Engineer: The target is a bacterial DUF5615 family PIN-like protein: MTLLVDMNLPPTFASALESAGFSAVHWSDVGAPTADDFEILAWARQHGRVLITHDLDFSAILAASGDDAPSVVQLRAQDMLAPQLLQIVRMALTQHAAQIRRGALLSINEAGTRVRVLPLNR
The starting binder is a nanobody: QVQLVESGGGLVQAGGSLRLSCAASGAFDGIDTLTWFRQAPGKEREFVAAVKVRNGKTTYLPSVKGRFTISRDNAKNTVYLQMSSLKPEDTAVYYCGGFKDDDDDDDFDEEYWGQGTQVTVSS

Predicted starting complex, target first:
């Protein structure tokens, strides 16, 4: 799977994901730092990328649009730079890869991962 | 539970303005994001605008950016869509929605939708 890392996460998180065997780019490498959430989500959909973000606004856009893509991974943990968080994200991407390929919204915190199949609220 | 009721739709000439209202009954405190979306006959549903309850951050569909403004009134549990410079392409049924994002339960069944209000823009 190919990943897009949002502006609210550091570029080093994208580098860490690449070191772990994923294809990842940071938004700062592909678009304007002032892009709004809809633009970032639309770009991810167009390029078949899974969006990794600390922002919760993408879920509301997906719910309102009824779109079945892109898959979004929301990181709800406070310590985004901890090696533990990277490992949790790696496990979640691996464990839920089939759902992510079909279209899913994942919410990840230190306690676990919650998964919803897209489209939301049919 | 939250119920959403849209109003303010109607027939308007191109270049005109309308203000849509969405009254929420029930607890407004559980909703993180308020949205508008629309659907024209034979077309897929389309995101229009969102506003984050906590900080007022807004996001818009590019074709409406600069013409539409989403806002809310906490005292009245009401969300608005101020539409200006309307075009025939804006003709659709407009729906408001609420999205509740909660770590602790089956959070995604907390999405709420109204019944819709018709907007028709004549050329």
């Amino acid at each position: 799977m190919t990943l897009l890392v949002d502006m609210n996460l550091p570029p080093t998180f994208a580098s860490a994901l690449e070191s772990a065997g994923f294809s990842a780019v940071h938004w700062s490498d592909v678009g304007a730092p002032t892009a709004d959430d809809f633009e970032i989500l639309a770009w991810a959909r167009q390029h078949g990328r899974v969006l990794i973000t600390h922002d919760l606004d993408f879920s509301a856009i997906l719910a309102a649009s009824g779109d079945d893509a892109p898959s979004v991974v929301q990181l709800r943990a406070q310590d985004m730079l901890a090696p533990q968080l990277l490992q949790i994200v790696r496990m979640a991407l691996t464990q839920h890869a089939a759902q992510i390929r079909r279209g899913a919204l994942l919410s990840i915190n230190e306690a676990g991962t919650r998964v919803r199949v897209l489209p939301l609220n049919r | 539970q939250v119920q959403l009721v849209e109003s303010g739709g109607g027939l308007v000439q191109a270049g005109g303005s309308l203000r849509l209202s969405c009254a929420a009954s029930g607890a407004f405190d559980g909703i993180d994001t308020l949205t508008w979306f629309r659907q024209a006959p034979g077309k897929e549903r389309e995101f229009v605008a969102a506003v984050k309850v906590r900080n007022g951050k807004t996001t818009y569909l590019p074709s409406v950016k600069g013409r539409f403004t989403i806002s809310r009134d906490n005292a009245k549990n009401t969300v608005y869509l101020q539409m200006s410079s309307l075009k025939p392409e804006d003709t659709a049924v407009y729906y408001c929605g609420g999205f509740k994002d909660d770590d602790d339960d089956d959070d995604f069944d907390e999405e709420y939708w109204g019944q819709g209000t018709q907007v028709t823009v004549s050329s």
How does it sit?

Analyst: All structures and outcomes here are computed, not measured. Numbering is sequential, not by an antibody scheme. The binder's framework and CDRs cover a target helix bearing Ala60, Ala63 and Ala64. Binder lysines pair with target aspartates, while the acidic CDR3 reaches target Arg76, Arg114 and Arg116.

Engineer: In CDR3, Phe99 rests on target Ser59, Ala60 and Ala63, and Asp109 grazes target Arg116. What happens to binding with F99T+D109Y?

Analyst: Predicted binding gets much weaker, with no reliable placement. Threonine may cover the helix poorly, but either change could be responsible.

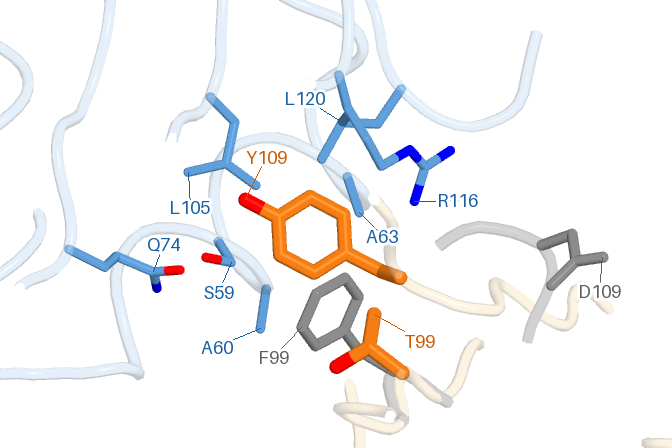
F99T+D109Y near target Ser59, Ala60, Ala63 and Arg116, with old side chains gray, new ones orange and target residues blue. Throughout, dashed lines are the polar contacts of just the one model drawn; the text counts only contacts that most of the models share.

Engineer: CDR3's Glu111 touches target Ala63 and forms a salt bridge with Arg116. True or false: with E111Y, the binder no longer binds as well.

Analyst: False; it is predicted to bind far better and becomes the running best. Tyr111 lies against target Ala63 and Ala64. A broad ring over these small nonpolar residues apparently outweighs losing the bridge and binder Phe108's contact with Arg116.

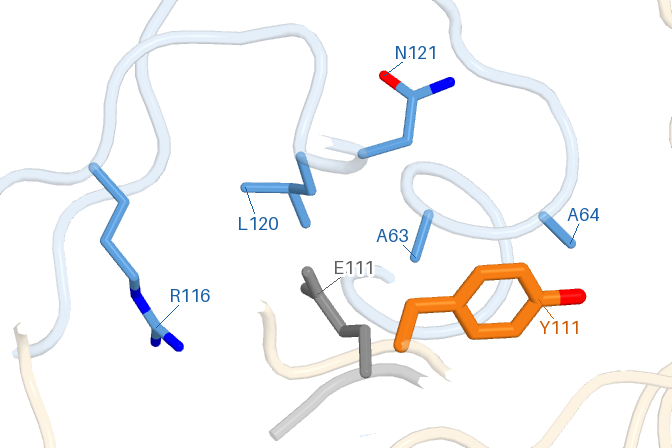
E111Y beside target Ala63, Ala64 and Arg116.

Engineer: CDR1's Asp32 has no lasting contact, and binder Asp109 now brushes target Asn121. Is binding diminished in the D32Y+D109P mutant?

Analyst: Yes, diminished, in the prediction. Tyr32 reaches target Leu56, and Pro109's backbone hydrogen-bonds to target Arg116, so the added contacts don't explain the decline.

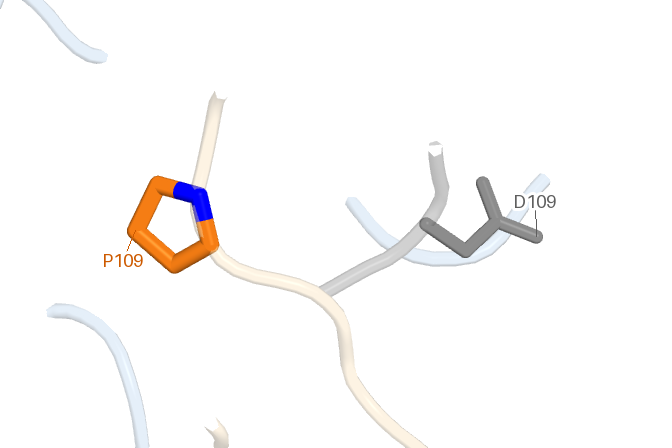
The D109P site, with no target residue near enough to draw.

Engineer: Does D109P alone, replacing that same aspartate, bind more tightly than the running best?

Analyst: No; modelled binding is weaker. Pro109 only skims target Arg116, and binder Thr59 loses its hydrogen bond to target Phe38's backbone. Proline may constrain the loop unfavorably.

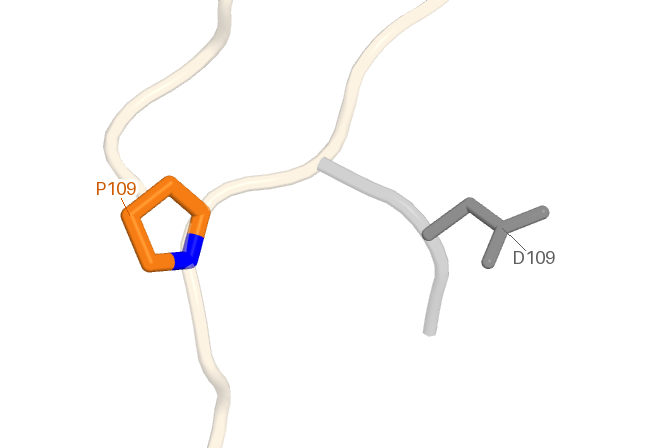
D109P, with no target residue within drawing range.

Engineer: CDR3's Phe108 currently has no stable contact. Is binding enhanced by F108W?

Analyst: No, essentially unaltered in the model, so phenylalanine stays. The larger ring finds no lasting contact either.

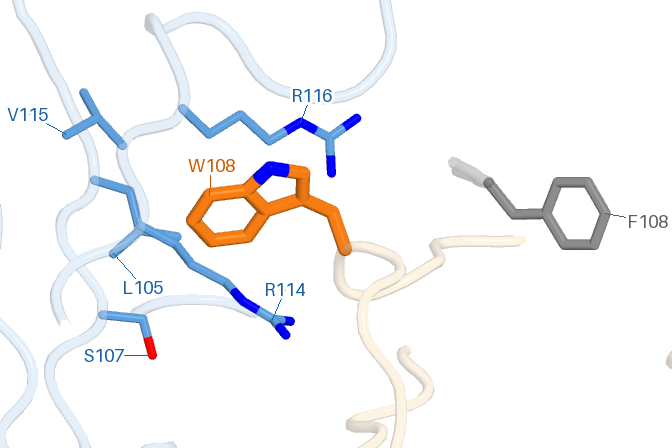
F108W near target Leu105, Ser107, Arg114 and Arg116.

Engineer: Is D32Y alone, at that unengaged CDR1 position, likely to strengthen binding?

Analyst: No, it probably weakens it greatly; no convincing pose emerges. Contacts don't explain why it fares worse alone than with D109P.

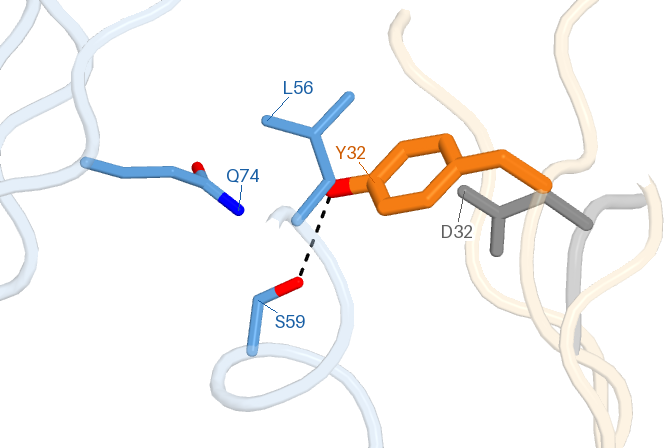
D32Y near target Leu56, Ser59 and Gln74.

Engineer: Binder Asp109 still grazes target Asn121, and neighboring Glu110 holds nothing steadily. What happens with D109Q+E110Y?

Analyst: Predicted binding improves, and both changes join E111Y in the running best. The backbones of binder Gln109 and Asp107 hydrogen-bond to target Arg116, and binder Phe108 settles on target Leu105 and Ser107. Tyr110 has no steady contact. The loop seems better seated, though neither change can be credited alone.

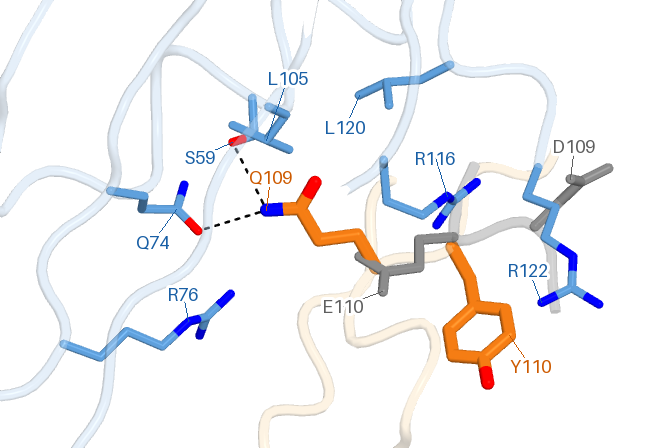
D109Q+E110Y near target Arg76, Leu105 and Arg116.

Engineer: Binder Phe108 now lies against target Leu105, Ser107, Arg114 and Arg116. True or false: with F108V, it no longer binds as well as the running best.

Analyst: True, it is expected to bind less well. Val108 just reaches target Arg114, and binder Asp103 loses its bonds to target Asn109 and Arg114. Valine is probably too short to brace the loop here.

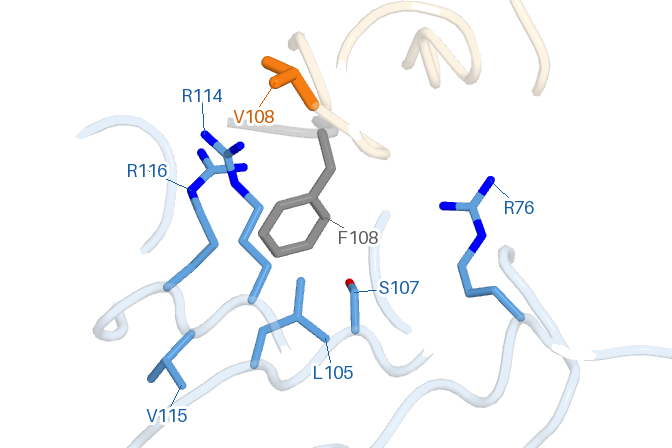
F108V beside target Leu105, Ser107, Arg114 and Arg116.

Engineer: CDR2's Lys52 forms a salt bridge with target Asp57. Is binding diminished in the K52I mutant?

Analyst: Yes, sharply, by prediction. Ile52 touches target Ala60 instead, the binder shifts, and its Arg45 loses the hydrogen bond to target Ala63. The charge pair likely helps hold the binder in register.

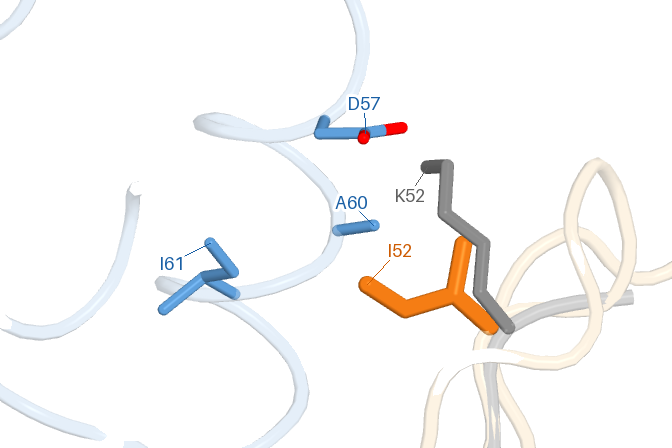
K52I near target Asp57, Ala60 and Ile61.

Engineer: Binder Tyr111 covers target Ala63 and Ala64. Does the Y111V mutant bind more tightly than the running best?

Analyst: No; computed binding is far weaker, without a dependable pose. Since tyrosine also beats glutamate, the position seems to need a ring's reach and breadth, beyond just being nonpolar.

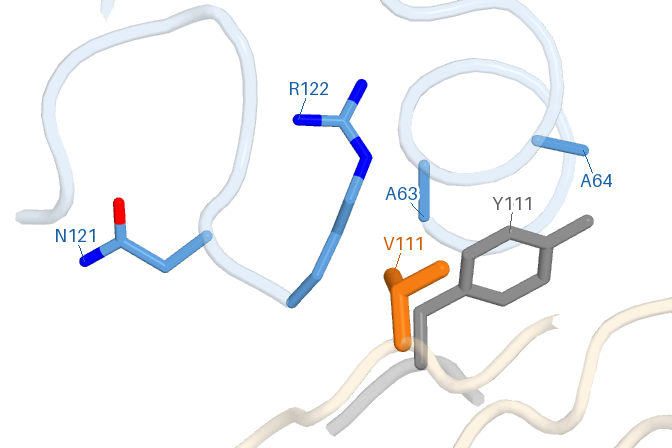
Y111V near target Ala63, Ala64 and Asn121.

Engineer: Binder Phe99 sits on the target helix, and Phe108 on the strands around target Leu105. Is binding enhanced by F99N+F108L?

Analyst: No, heavily diminished in the model, with placement uncertain. Both mutants lacking Phe99 fare badly, suggesting that its ring matters, but neither isolates it.

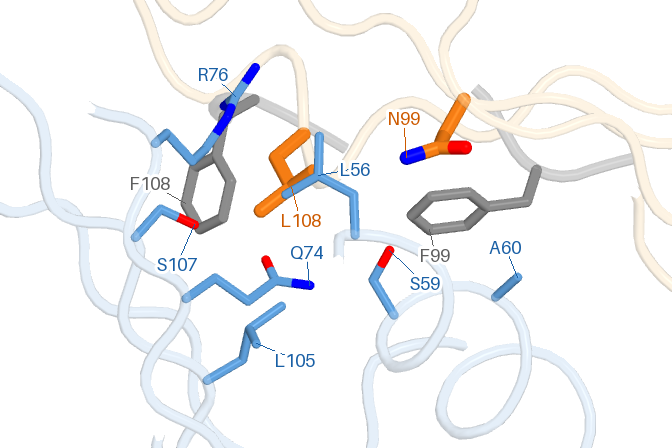
F99N+F108L near target Ser59, Ala60, Leu105 and Ser107.

Engineer: CDR1's Thr33 touches target Ala60, and binder Phe108 has those same strand contacts. Is T33P+F108M likely to strengthen binding?

Analyst: No, it probably weakens it severely, and the pose is unresolved. Proline could distort CDR1, or flexible methionine could substitute poorly for a flat ring.

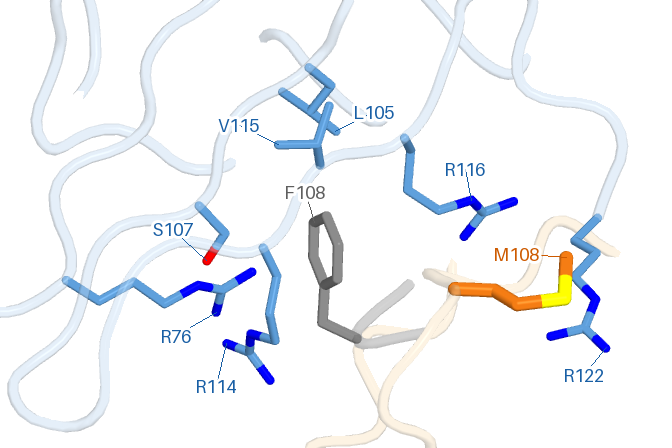
F108M near target Leu105, Ser107, Arg114 and Arg116.

Engineer: CDR3's Asp103 forms salt bridges with target Arg76 and Arg114, and hydrogen bonds with Asn109 and Arg114. What happens with D103E?

Analyst: Predicted binding gets weaker. Glu103 keeps only target Arg76, and binder Asp107 loses its bond to target Arg116. With charge unchanged, the extra length presumably spoils the fit.

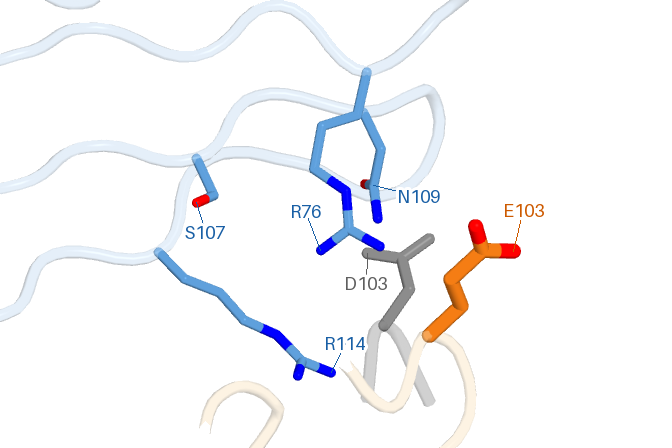
D103E beside target Arg76, Asn109 and Arg114.

Engineer: CDR3's Asp101 touches target Leu56 and pairs with Arg76. True or false: with D101I, the binder no longer matches the running best.

Analyst: True, it is predicted to bind far less well. Ile101 keeps target Leu56 but cannot pair with Arg76, and binder Asp103 loses hydrogen bonds too. An acid here probably anchors the loop.

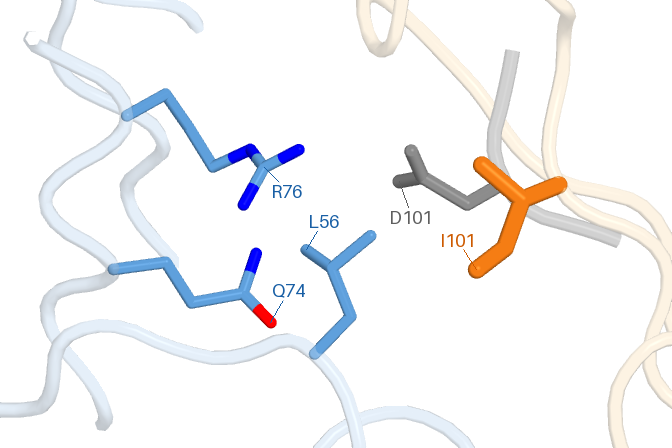
D101I beside target Leu56, Gln74 and Arg76.

Engineer: Take Asp101 again, plus binder Asp107, whose backbone bonds to target Arg116. Is binding diminished in the D101E+D107L mutant?

Analyst: No, it is about undiminished in the prediction, and the running best stands. Glu101 preserves the contacts with target Leu56 and Arg76. Leu107 nestles against target Arg76, Ser107, Asn109 and their neighbors, while binder Asp103 loses Arg76 and Asn109. Gains and losses may cancel.

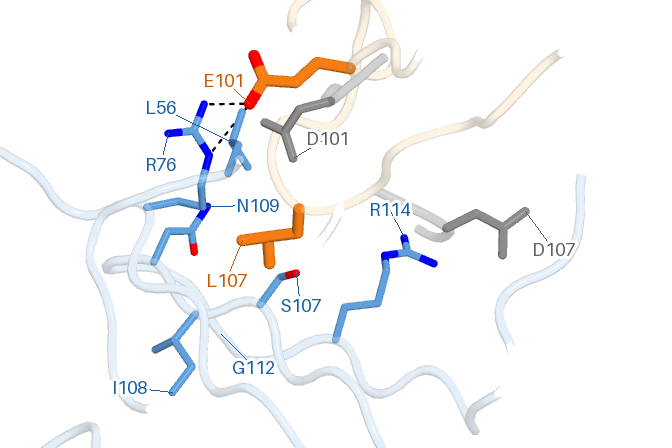
D101E+D107L near target Leu56, Arg76, Ser107 and Asn109.

Engineer: CDR2's Thr59 hydrogen-bonds to target Asp36 and Phe38's backbone, and touches Ile61. Does T59W bind more tightly than the running best?

Analyst: No; modelled binding is much weaker. Trp59 lies on target Ala60 and Ile61, the binder moves, and its Arg45 loses its hold on the helix. The ring seems too bulky for a spot suited to a small hydrogen-bonding side chain.

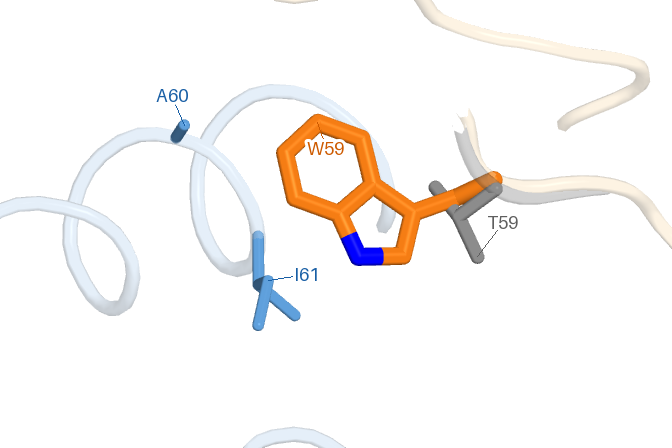
T59W beside target Ala60 and Ile61.

Engineer: Which design is best overall?

Analyst: The one carrying D109Q+E110Y+E111Y, predicted to bind far better than the start, with a confidently modelled interface: QVQLVESGGGLVQAGGSLRLSCAASGAFDGIDTLTWFRQAPGKEREFVAAVKVRNGKTTYLPSVKGRFTISRDNAKNTVYLQMSSLKPEDTAVYYCGGFKDDDDDDDFQYYYWGQGTQVTVSS

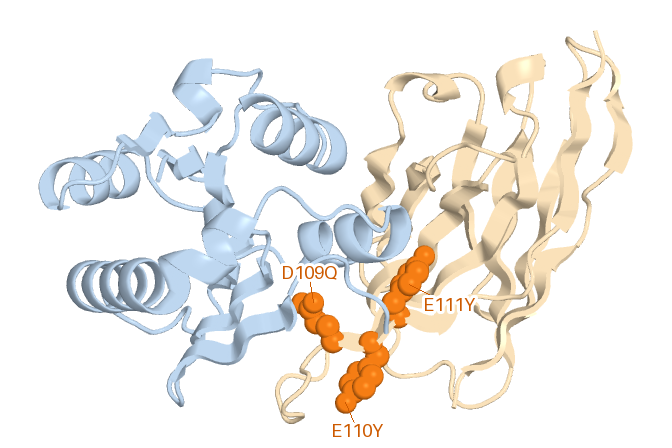
The final complex, target pale blue and binder pale orange, with the changed side chains as orange spheres.

Engineer: So what does this target want?

Analyst: The predictions favor aromatic cover for its alanine-rich helix, from binder Tyr111 and probably Phe99. Its acidic patch suits binder Lys52 against target Asp57 and the small, polar binder Thr59 beside target Asp36. Its arginine-bearing face suits an acid at binder position 101, aspartate specifically at 103, and a ring at 108, with Gln109 and Tyr110 favored as a pair. The predictions argue against shrinking those rings, replacing the charges at 52 or 101 with hydrophobic groups, and putting tryptophan at 59, tyrosine at 32 or proline at 109.